The starting design is an antibody Fv set against a MoaD family protein from Planctomycetales. All structures and binding effects described here are computational predictions, not experimental measurements.

Target: MKTRLLIPAVLRKYSNDELEISFDGDTVGELLRQLKQVNPAVYGCICDETGRMRKHINLFLDNKILRRDDFDRKLEPGVVVSVFQAVSGG

Starting design: VH: EVKLEESGGGLVQAGGSMKLSCVASGFTFSRFSMNWVRQSPEKGLEWVAEIRSKTLSYATHYAESVKGRFSISRDDSRSTVYLQMNNLRAEDTGIYYCTRWQFHNNQIETYWGQGTSVTVSS VL: DIVLTQSPASLAVSPGQRATISCRPSESISENGIDWMNWFQQKPGQPPKLLIYAASILASGVPARFTGSGSGTDFSLNIHPMEEDDIAMYFCQQMEGDKQTFGGGTKLEIK

Backbone model:
Amino acid sequence: MKTRLLIPAVLRKYSNDELEISFDGDTVGELLRQLKQVNPAVYGCICDETGRMRKHINLFLDNKILRRDDFDRKLEPGVVVSVFQAVSGG
Amino acid sequence: EVKLEESGGGLVQAGGSMKLSCVASGFTFSRFSMNWVRQSPEKGLEWVAEIRSKTLSYATHYAESVKGRFSISRDDSRSTVYLQMNNLRAEDTGIYYCTRWQFHNNQIETYWGQGTSVTVSS
Amino acid sequence: DIVLTQSPASLAVSPGQRATISCRPSESISENGIDWMNWFQQKPGQPPKLLIYAASILASGVPARFTGSGSGTDFSLNIHPMEEDDIAMYFCQQMEGDKQTFGGGTKLEIK
């Protein structure tokens, strides 16, 4: 099964201009663990060194905001996990 | 183009039951949580219920004012969300909207149907 | 449940002036440092339209004269300069938890 991670355009330099990354995994937590191994720069934008989500980062599972306790729930094949990064307006 | 079309409203007597439907098109319905929101002149906008996507186990949540009387459900093969309303009261009178959120590239959009009218007579 | 206390219930503002609408949640609505307070505009006979999300981010296609601000338990929507096209009902909404709630609404009119 392939889980898709969507990265906002403001973070593209950390993913070598890729805005979609595919992973094998059954949970958001497994997706994040794989991300840490294959693209630690993007992982570092999302999570801190303790594995907690950084301030002003939220994840969406499709169209629902995920709380930290949702990371262990099972994912259906082809699901989309999206990164939201709050940015200050000018 | 995203479309949400509610139906099933009308006049019903207090204590009665009614089932609303919302047919969706223009998006992959099974990937999105769906909501019912109602509106009356006395109470304004009031969120009623949510049913989450399959990836969130179809979890449901209800406003306290309808809990135990209303049941939200969905049929992903028909791109349809339902609201079963039982033991209806005068305060349930209003326009019922089917709604969803969309998130993409740090932006949020909302989609609303035109609503279906429910009148509960005494 | 989180209660949103919206004020005033009704507001009349002269064209070109500033309209300010307040929304106060009964408790913090922050998720990981983001305040999920949203603002909607509703004109007669239409469903609500999103103006502002996450307290201060302007929705696509919404004029820059609308601004959202605040944090914690004190949020506001500002309209400056006020235009006749802005006559509508305005609602705040929170979506931080498992349940959503709306404020009671504010009727905005031309003075």
């Amino acid at each position: 099964m392939k889980t898709r991670l969507l990265i906002p355009a403001v973070l593209r330099k950390y993913s070598n201009d890729e805005l979609e990354i595919s992973f094998d995994g059954d949970t958001v937590g497994e997706l994040l663990r794989q991300l840490k191994q294959v693209n630690p720069a993007v992982y570092g934008c999302i999570c801190d060194e303790t594995g907690r989500m950084r301030k002003h980062i939220n994840l969406f599972l499709d169209n629902k905001i995920l709380r930290r306790d949702d990371f262990d729930r099972k994912l259906e094949p082809g699901v989309v996990v999206s990164v939201f990064q709050a940015v200050s307006g000018g | 183009e995203v479309k949400l079309e509610e139906s099933g409203g009308g006049l019903v007597q207090a204590g009665g039951s009614m089932k609303l439907s919302c047919v969706a098109s223009g998006f992959t319905f099974s990937r999105f949580s769906m909501n019912w929101v109602r509106q009356s002149p006395e109470k304004g906008l009031e969120w009623v219920a949510e049913i989450r996507s399959k990836t969130l186990s179809y979890a449901t949540h209800y406003a306290e004012s309808v809990k135990g009387r209303f049941s939200i459900s969905r049929d992903d093969s028909r791109s349809t969300v339902y609201l079963q309303m039982n033991n209806l009261r005068a305060e349930d009178t209003g326009i019922y909207y089917c709604t969803r959120w969309q998130f993409h590239n740090n932006q949020i959009e909302t989609y609303w149907g035109q609503g279906t009218s429910v009148t509960v007579s005494s | 449940d989180i209660v949103l206390t919206q004020s005033p219930a009704s507001l009349a503002v002269s064209p070109g002036q500033r309209a300010t609408i307040s929304c106060r949640p009964s408790e913090s609505i922050s998720e990981n440092g983001i305040d999920w307070m949203n603002w909607f505009q509703q004109k007669p006979g239409q469903p609500p339209k999103l103006l502002i999300y996450a307290a201060s981010i302007l929705a696509s296609g919404v004029p820059a004269r609308f601004t959202g601000s605040g944090s914690g338990t004190d949020f506001s929507l500002n309209i400056h300069p006020m235009e006749e096209d802005d006559i509508a009902m305005y609602f705040c909404q929170q979506m931080e938890g498992d349940k959503q709630t709306f404020g009671g609404g504010t009727k905005l009119e031309i003075k």

Binder residues are marked HC (heavy chain) or LC (light chain), and unmarked residues belong to the target. Numbering runs sequentially along each chain rather than by an antibody scheme.

CDR-H1 and CDR-H2 meet the target's D62–K64 loop, where HC E50 forms a salt bridge with K64. CDR-H3 lies across the strand residues F60 and F84 and reaches P8 and A9. CDR-L1 shares F60 and F84 and hydrogen-bonds around H56 and N58. Each variant is built on the reference, the best design so far, which is initially this one.

What effect does HC W101P + HC F103L have on affinity for the target?

Prediction: No discernible effect. Proline keeps the backbone hydrogen bond from HC W101 to N63. The smaller leucine gives up V83 but still covers F60, S82 and F84, and HC I108 now reaches F60. With most CDR-H3 contacts preserved, the reference stays.

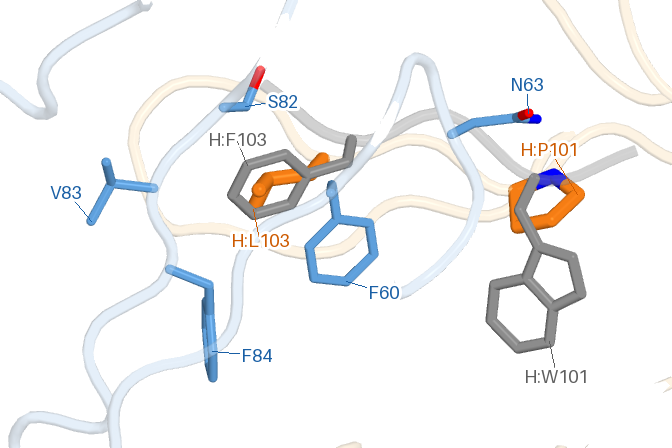
HC W101P + HC F103L near F60, N63 and F84, with old side chains gray, new ones orange and target residues blue. The close-ups each come from a single predicted structure, whose polar contacts are dashed; the description keeps to bonds found in a majority of the models.

Is HC N105T + LC I57V affinity-enhancing, affinity-reducing or neutral?

Prediction: Affinity-reducing. In CDR-H3, threonine trades asparagine's hydrogen bond to the A9 backbone for packing on L6, I7, P8 and V83. CDR-H1 also loses contacts with N63, so the new packing may not repay the disturbance. LC 57, in CDR-L2, only grazes the target with either side chain.

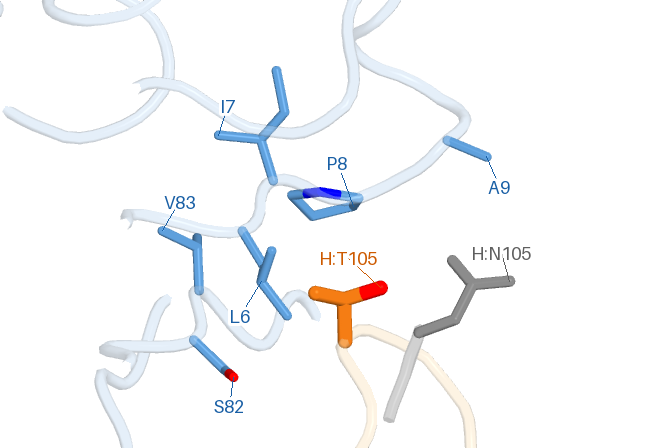
HC N105T beside L6, I7, P8 and A9.

Following HC S53A + LC I34F, how does the binder compare with the reference?

Prediction: It binds far worse, and no reliable pose emerges. In the reference, HC S53 skims D62 from CDR-H2, while LC I34 in CDR-L1 rests on H56, N58, F84 and A86. The edits remove a hydroxyl and add a ring, but without a pose the contacts cannot say which matters.

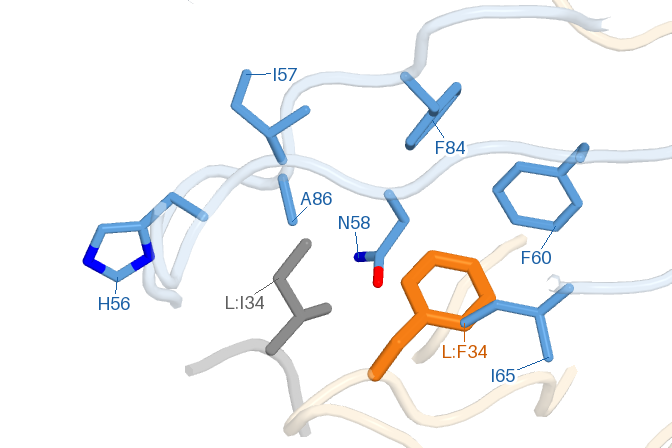
LC I34F with H56, N58, F84 and A86.

Does HC R31K + HC S33K improve binding over the reference?

Prediction: No, binding declines sharply, again without a trustworthy pose. In CDR-H1, HC R31 only brushes D62 and G78, whereas HC S33 makes a backbone hydrogen bond to N63. A long, positive lysine replacing that serine might crowd the loop or repel K64, though the edits are not separated.

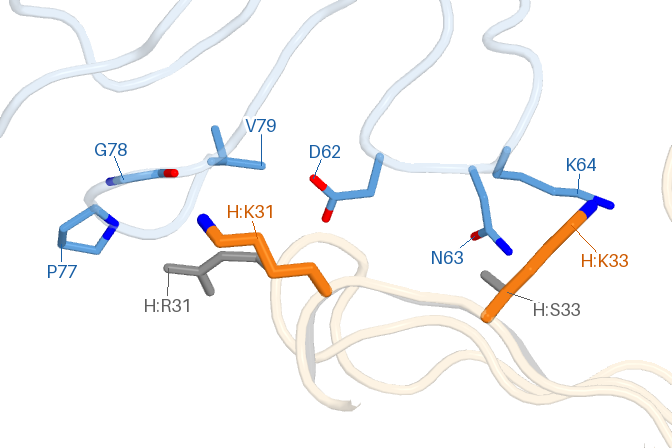
HC R31K + HC S33K laid onto the reference pose, near D62, N63 and K64.

Does HC F103L + LC I34V make a better or a worse binder?

Prediction: A better binder. Leucine releases V83 and valine releases A86, yet both stay on F84. HC W101 gains packing on K64, and HC I108 on F60. Trimming two hydrophobic side chains may let the loops settle more closely on this face, although neither edit is tested alone. Both carry forward into the new reference.

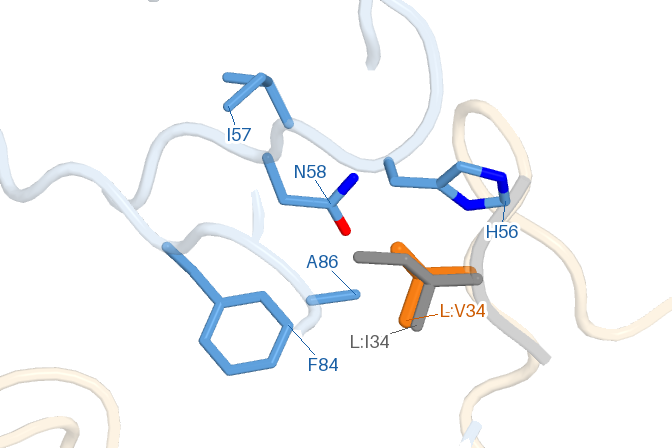
LC I34V against H56, N58, F84 and A86.

How does HC L56F + LC I57N affect affinity?

Prediction: Affinity increases. In CDR-H2, phenylalanine keeps leucine's contacts with L61 and K64 and adds R73; an aromatic face suits the long side chains of lysine and arginine. Asparagine at LC 57 largely withdraws from F84. Elsewhere, HC R31 gains packing on D62, and HC R52 no longer lies near the like-charged R73. The credit cannot be divided, and both edits join the reference.

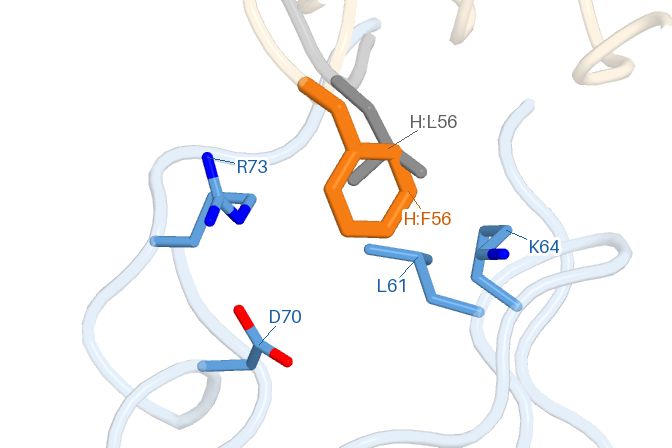
HC L56F near L61, K64 and R73, with the previous binder laid onto the new pose.

Would you class HC F32A + LC N32V as affinity-enhancing, affinity-reducing or neutral?

Prediction: Affinity-reducing. Alanine loses the CDR-H1 ring's packing on N63, and HC S33 and HC W101 lose their backbone bonds to that residue. In CDR-L1, valine exchanges asparagine's hydrogen bonds to the R54, H56 and I57 backbone for a backbone bond to N58. Either disturbed site could account for the decline.

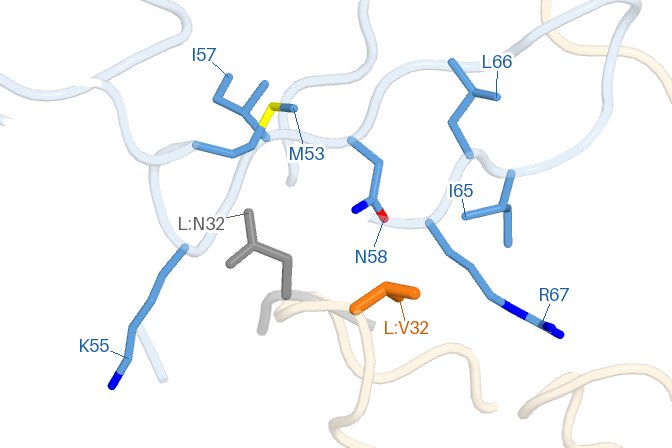
LC N32V near K55, I57 and N58.

With HC N106G + HC I108P, how does binding compare with the reference?

Prediction: It is comparable, so the reference stands. Glycine gives up asparagine's packing on P8 and F84 and its bond to the Q85 backbone, and HC N105 lets go of A9. HC 108 has no lasting target contact before or after. Gains at D62, E76 and I65 may compensate for these CDR-H3 losses.

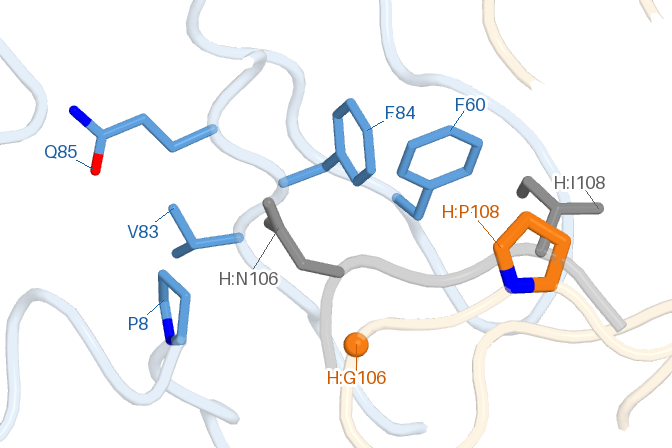
HC N106G + HC I108P with P8, F60, F84 and Q85.

Is binding improved in the HC R31T + HC R52K variant?

Prediction: No, it declines. In this reference, HC R31 forms a salt bridge with D62 and packs on V80, which the short, neutral threonine does not reproduce. Lysine at HC 52 draws away from K64, easing a like-charge approach but losing packing. The missing salt bridge is a plausible cause, though not an isolated one.

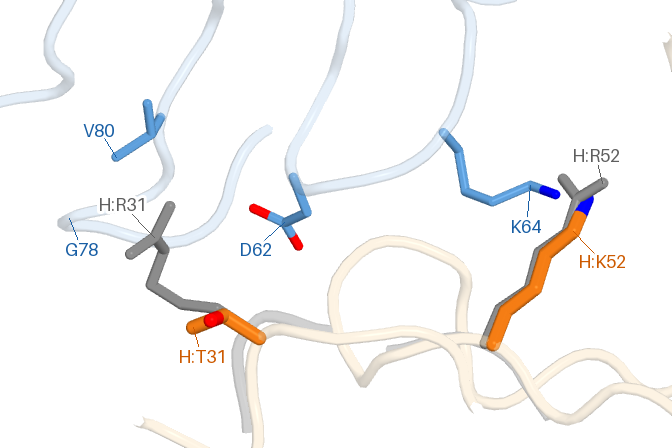
HC R31T + HC R52K near D62, K64 and V80.

Is the binder better or worse with LC N32M + LC V34N?

Prediction: Neither; it stays comparable and the reference is kept. Methionine abandons the hydrogen bonds to the R54, H56 and I57 backbone and lies against R67 and R68. The new asparagine at LC 34 bonds to H56 and N58 while still touching F84. CDR-L1 appears to relocate its polar anchor, which may offset the loss.

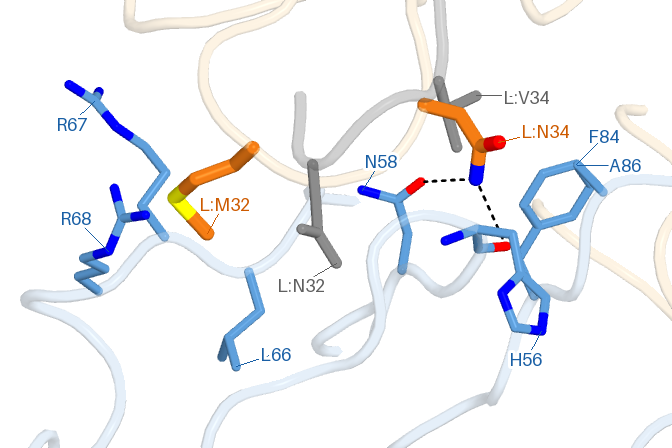
LC N32M + LC V34N with H56, N58, R67 and R68.

What happens to affinity with HC N105V + LC N32R?

Prediction: Affinity decreases. Valine packs on P8 but has no polar group for the A9 backbone. Arginine keeps bonds to R54 and I57 and adds M53, yet LC N32's backbone bond with H56 disappears, as do those from LC E31 to N58 and LC G33 to H56. The long side chain may be displacing CDR-L1, though either edit could contribute.

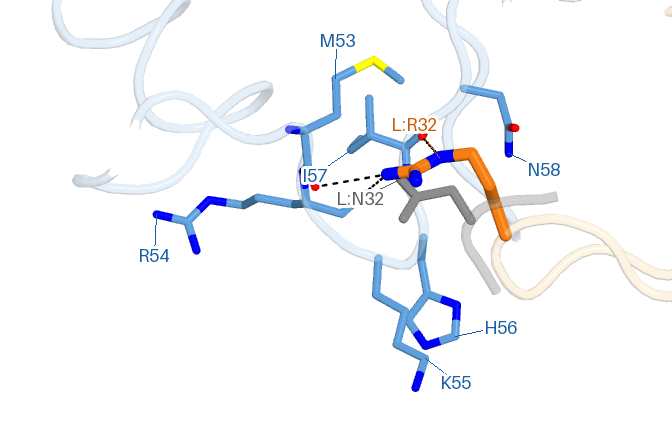
LC N32R along M53, R54, H56, I57 and N58.

Does HC W101T + HC N105I count as affinity-enhancing, affinity-reducing or neutral?

Prediction: Strongly affinity-reducing. Threonine retains the backbone bond to N63 but loses tryptophan's broad packing on F60, N63 and K64. Isoleucine swaps the A9 bond for contact with L6. Proline at HC 101 is tolerated in an earlier variant, so the missing indole may not be the whole explanation; changes at both CDR-H3 sites could add up.

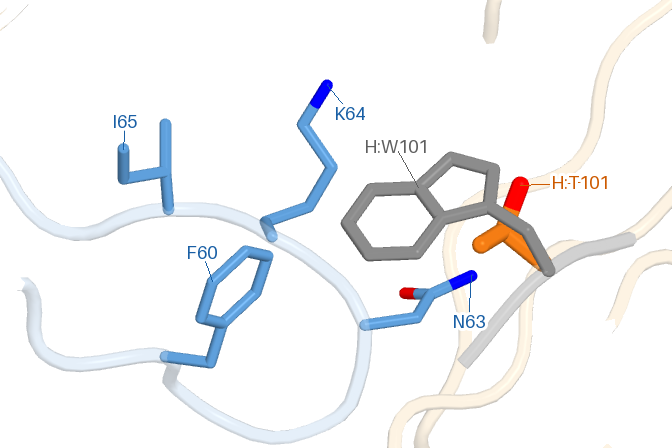
HC W101T beside F60, N63 and K64.

After HC F56L + HC W101P, how does the binder measure up to the reference?

Prediction: It binds worse. Returning to leucine forfeits R73, and proline keeps only the backbone bond to N63. HC R31 also loses its salt bridge to D62. Removing both aromatic rings from around K64 plausibly loosens the heavy chain's hold on this loop.

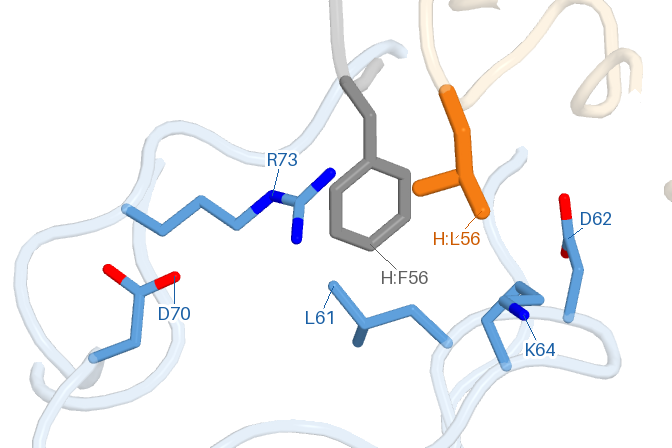
HC F56L with L61, K64 and R73.

Does the HC R31K + LC G97I version bind better than the reference?

Prediction: No, binding declines. Lysine keeps the positive charge but bonds to the G78 backbone, leaving D62 and V80. Arginine's broad guanidinium group may fit this spot in a way that charge alone cannot. LC 97, in CDR-L3, is marginal to the interface either way, although replacing glycine could alter the loop.

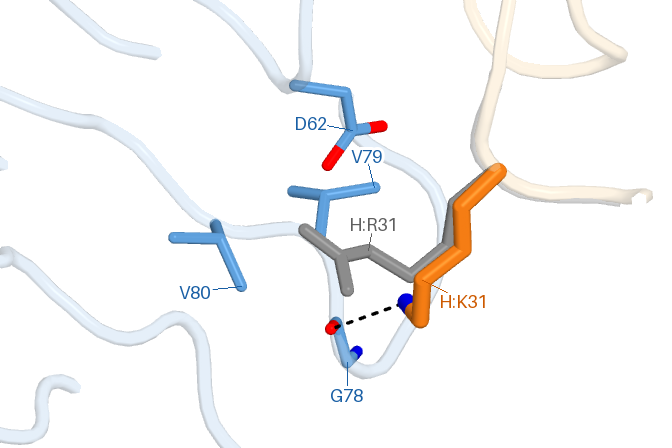
HC R31K near D62, G78 and V80.

Will HC F32I + LC G33A give a better or a worse binder?

Prediction: Neither, and the reference is unchanged. Isoleucine packs on N63 as phenylalanine does, suggesting that this contact needs no aromatic ring. Alanine preserves glycine's backbone bond to H56 and adds packing on K55 and H56, with no net benefit apparent.

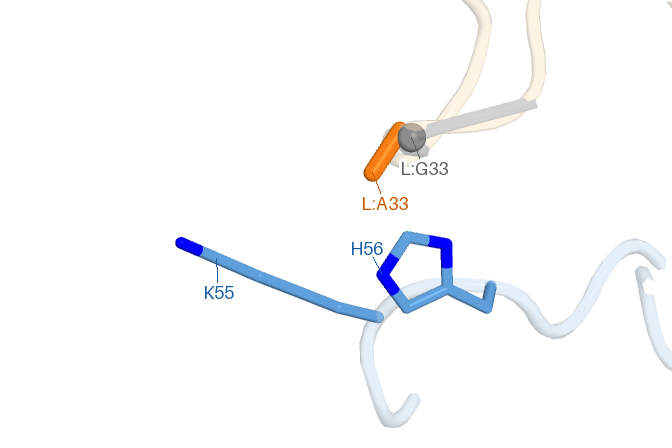
LC G33A beside K55 and H56.

How does affinity respond to HC T55Q + LC V34F?

Prediction: There is no discernible effect, so the reference holds. In CDR-H2, glutamine leaves R73 but reaches V79 and bonds to the K74 and E76 backbone. Phenylalanine extends valine's packing to I57 and A86, while LC E31 and LC N32 lose hydrogen bonds, perhaps cancelling the gains. The ring fits here, so size alone does not explain the earlier result with LC I34F.

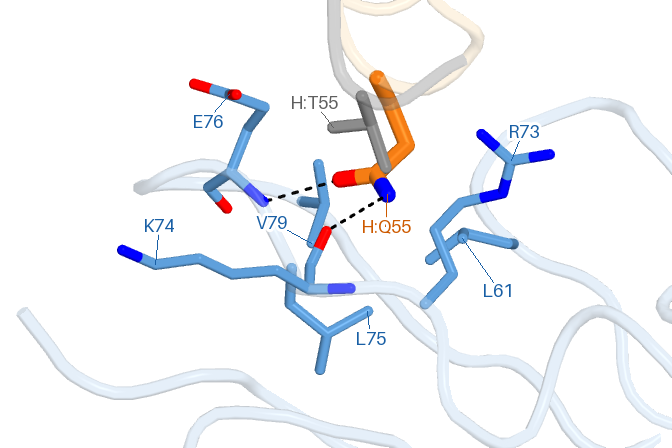
HC T55Q near L61, K74, L75, E76 and V79.

Is the HC F56W + HC I108Y variant affinity-enhancing, affinity-reducing or neutral?

Prediction: Neutral, leaving the reference in place. Tryptophan keeps L61, K64 and R73, adds L66 and D70, and hydrogen-bonds to the L61 backbone. Tyrosine at HC 108 finds no stable partner, and HC W101 loses F60. The site around HC 56 seems to accommodate a larger ring, with no overall gain in this pairing.

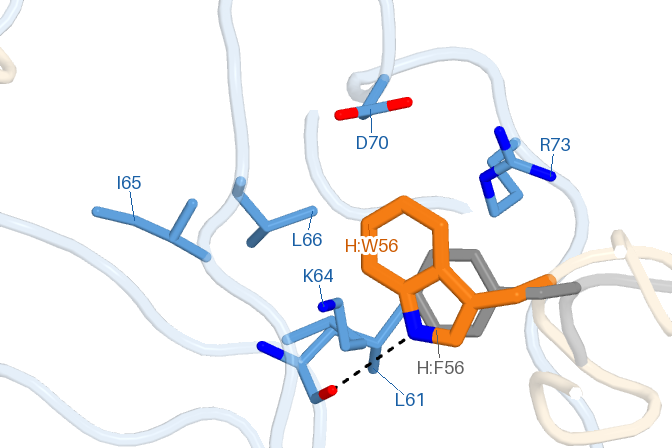
HC F56W among L61, K64, L66, D70 and R73.

Following HC F32Y + HC L103A, where does binding stand relative to the reference?

Prediction: It is far worse. Alanine still touches F60 but no longer reaches F84, probably leaving the hydrophobic center underfilled. Tyrosine adds D62 to its N63 contact, while neighboring HC R31 loses its salt bridge to D62 and its packing on V80. Either change, or both, could be responsible.

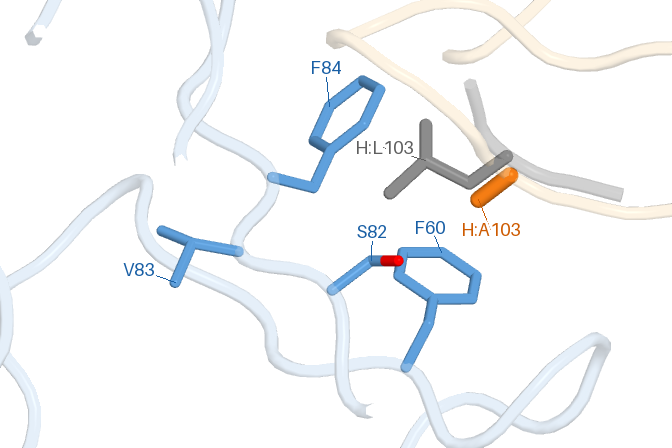
HC L103A facing F60, S82, V83 and F84.

The best design overall carries HC L56F + HC F103L + LC I34V + LC I57N. It is predicted to bind far better than the starting design, with a confidently modelled interface.

Final design: VH: EVKLEESGGGLVQAGGSMKLSCVASGFTFSRFSMNWVRQSPEKGLEWVAEIRSKTFSYATHYAESVKGRFSISRDDSRSTVYLQMNNLRAEDTGIYYCTRWQLHNNQIETYWGQGTSVTVSS VL: DIVLTQSPASLAVSPGQRATISCRPSESISENGVDWMNWFQQKPGQPPKLLIYAASNLASGVPARFTGSGSGTDFSLNIHPMEEDDIAMYFCQQMEGDKQTFGGGTKLEIK

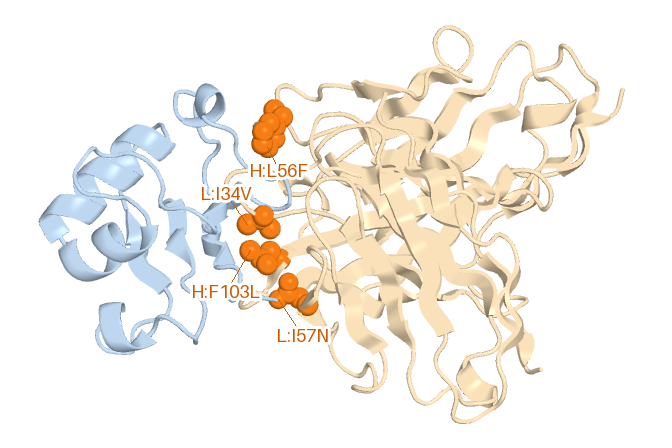
The whole final complex, with the target pale blue, the binder pale orange and side chains that differ from the start as orange spheres.

The predictions favor well-fitted hydrophobic cover over F60 and F84: leucine at HC 103 and valine at LC 34, flanked by HC W101 and LC W36. Around the D62–K64 loop, they favor arginine at HC 31 for D62, a sizeable hydrophobic residue at HC 32 for N63, and an aromatic at HC 56 across L61, K64 and R73. The small HC S33 and the salt-bridging HC E50 complete this site. The backbone around H56 suits a CDR-L1 asparagine, at LC 32 or alternatively LC 34. Asparagine is also preferred to β-branched residues at HC 105, although its bond to A9 is not indispensable.

Since the edits come in pairs, these preferences are inferences. The predictions argue against shrinking HC 103 or HC 32 to alanine, replacing HC R31, putting lysine at HC 33, or removing the aromatics at HC 56 and HC 101 together. Extra reach at HC 55 or LC 33 brings no computed advantage in the variants tried.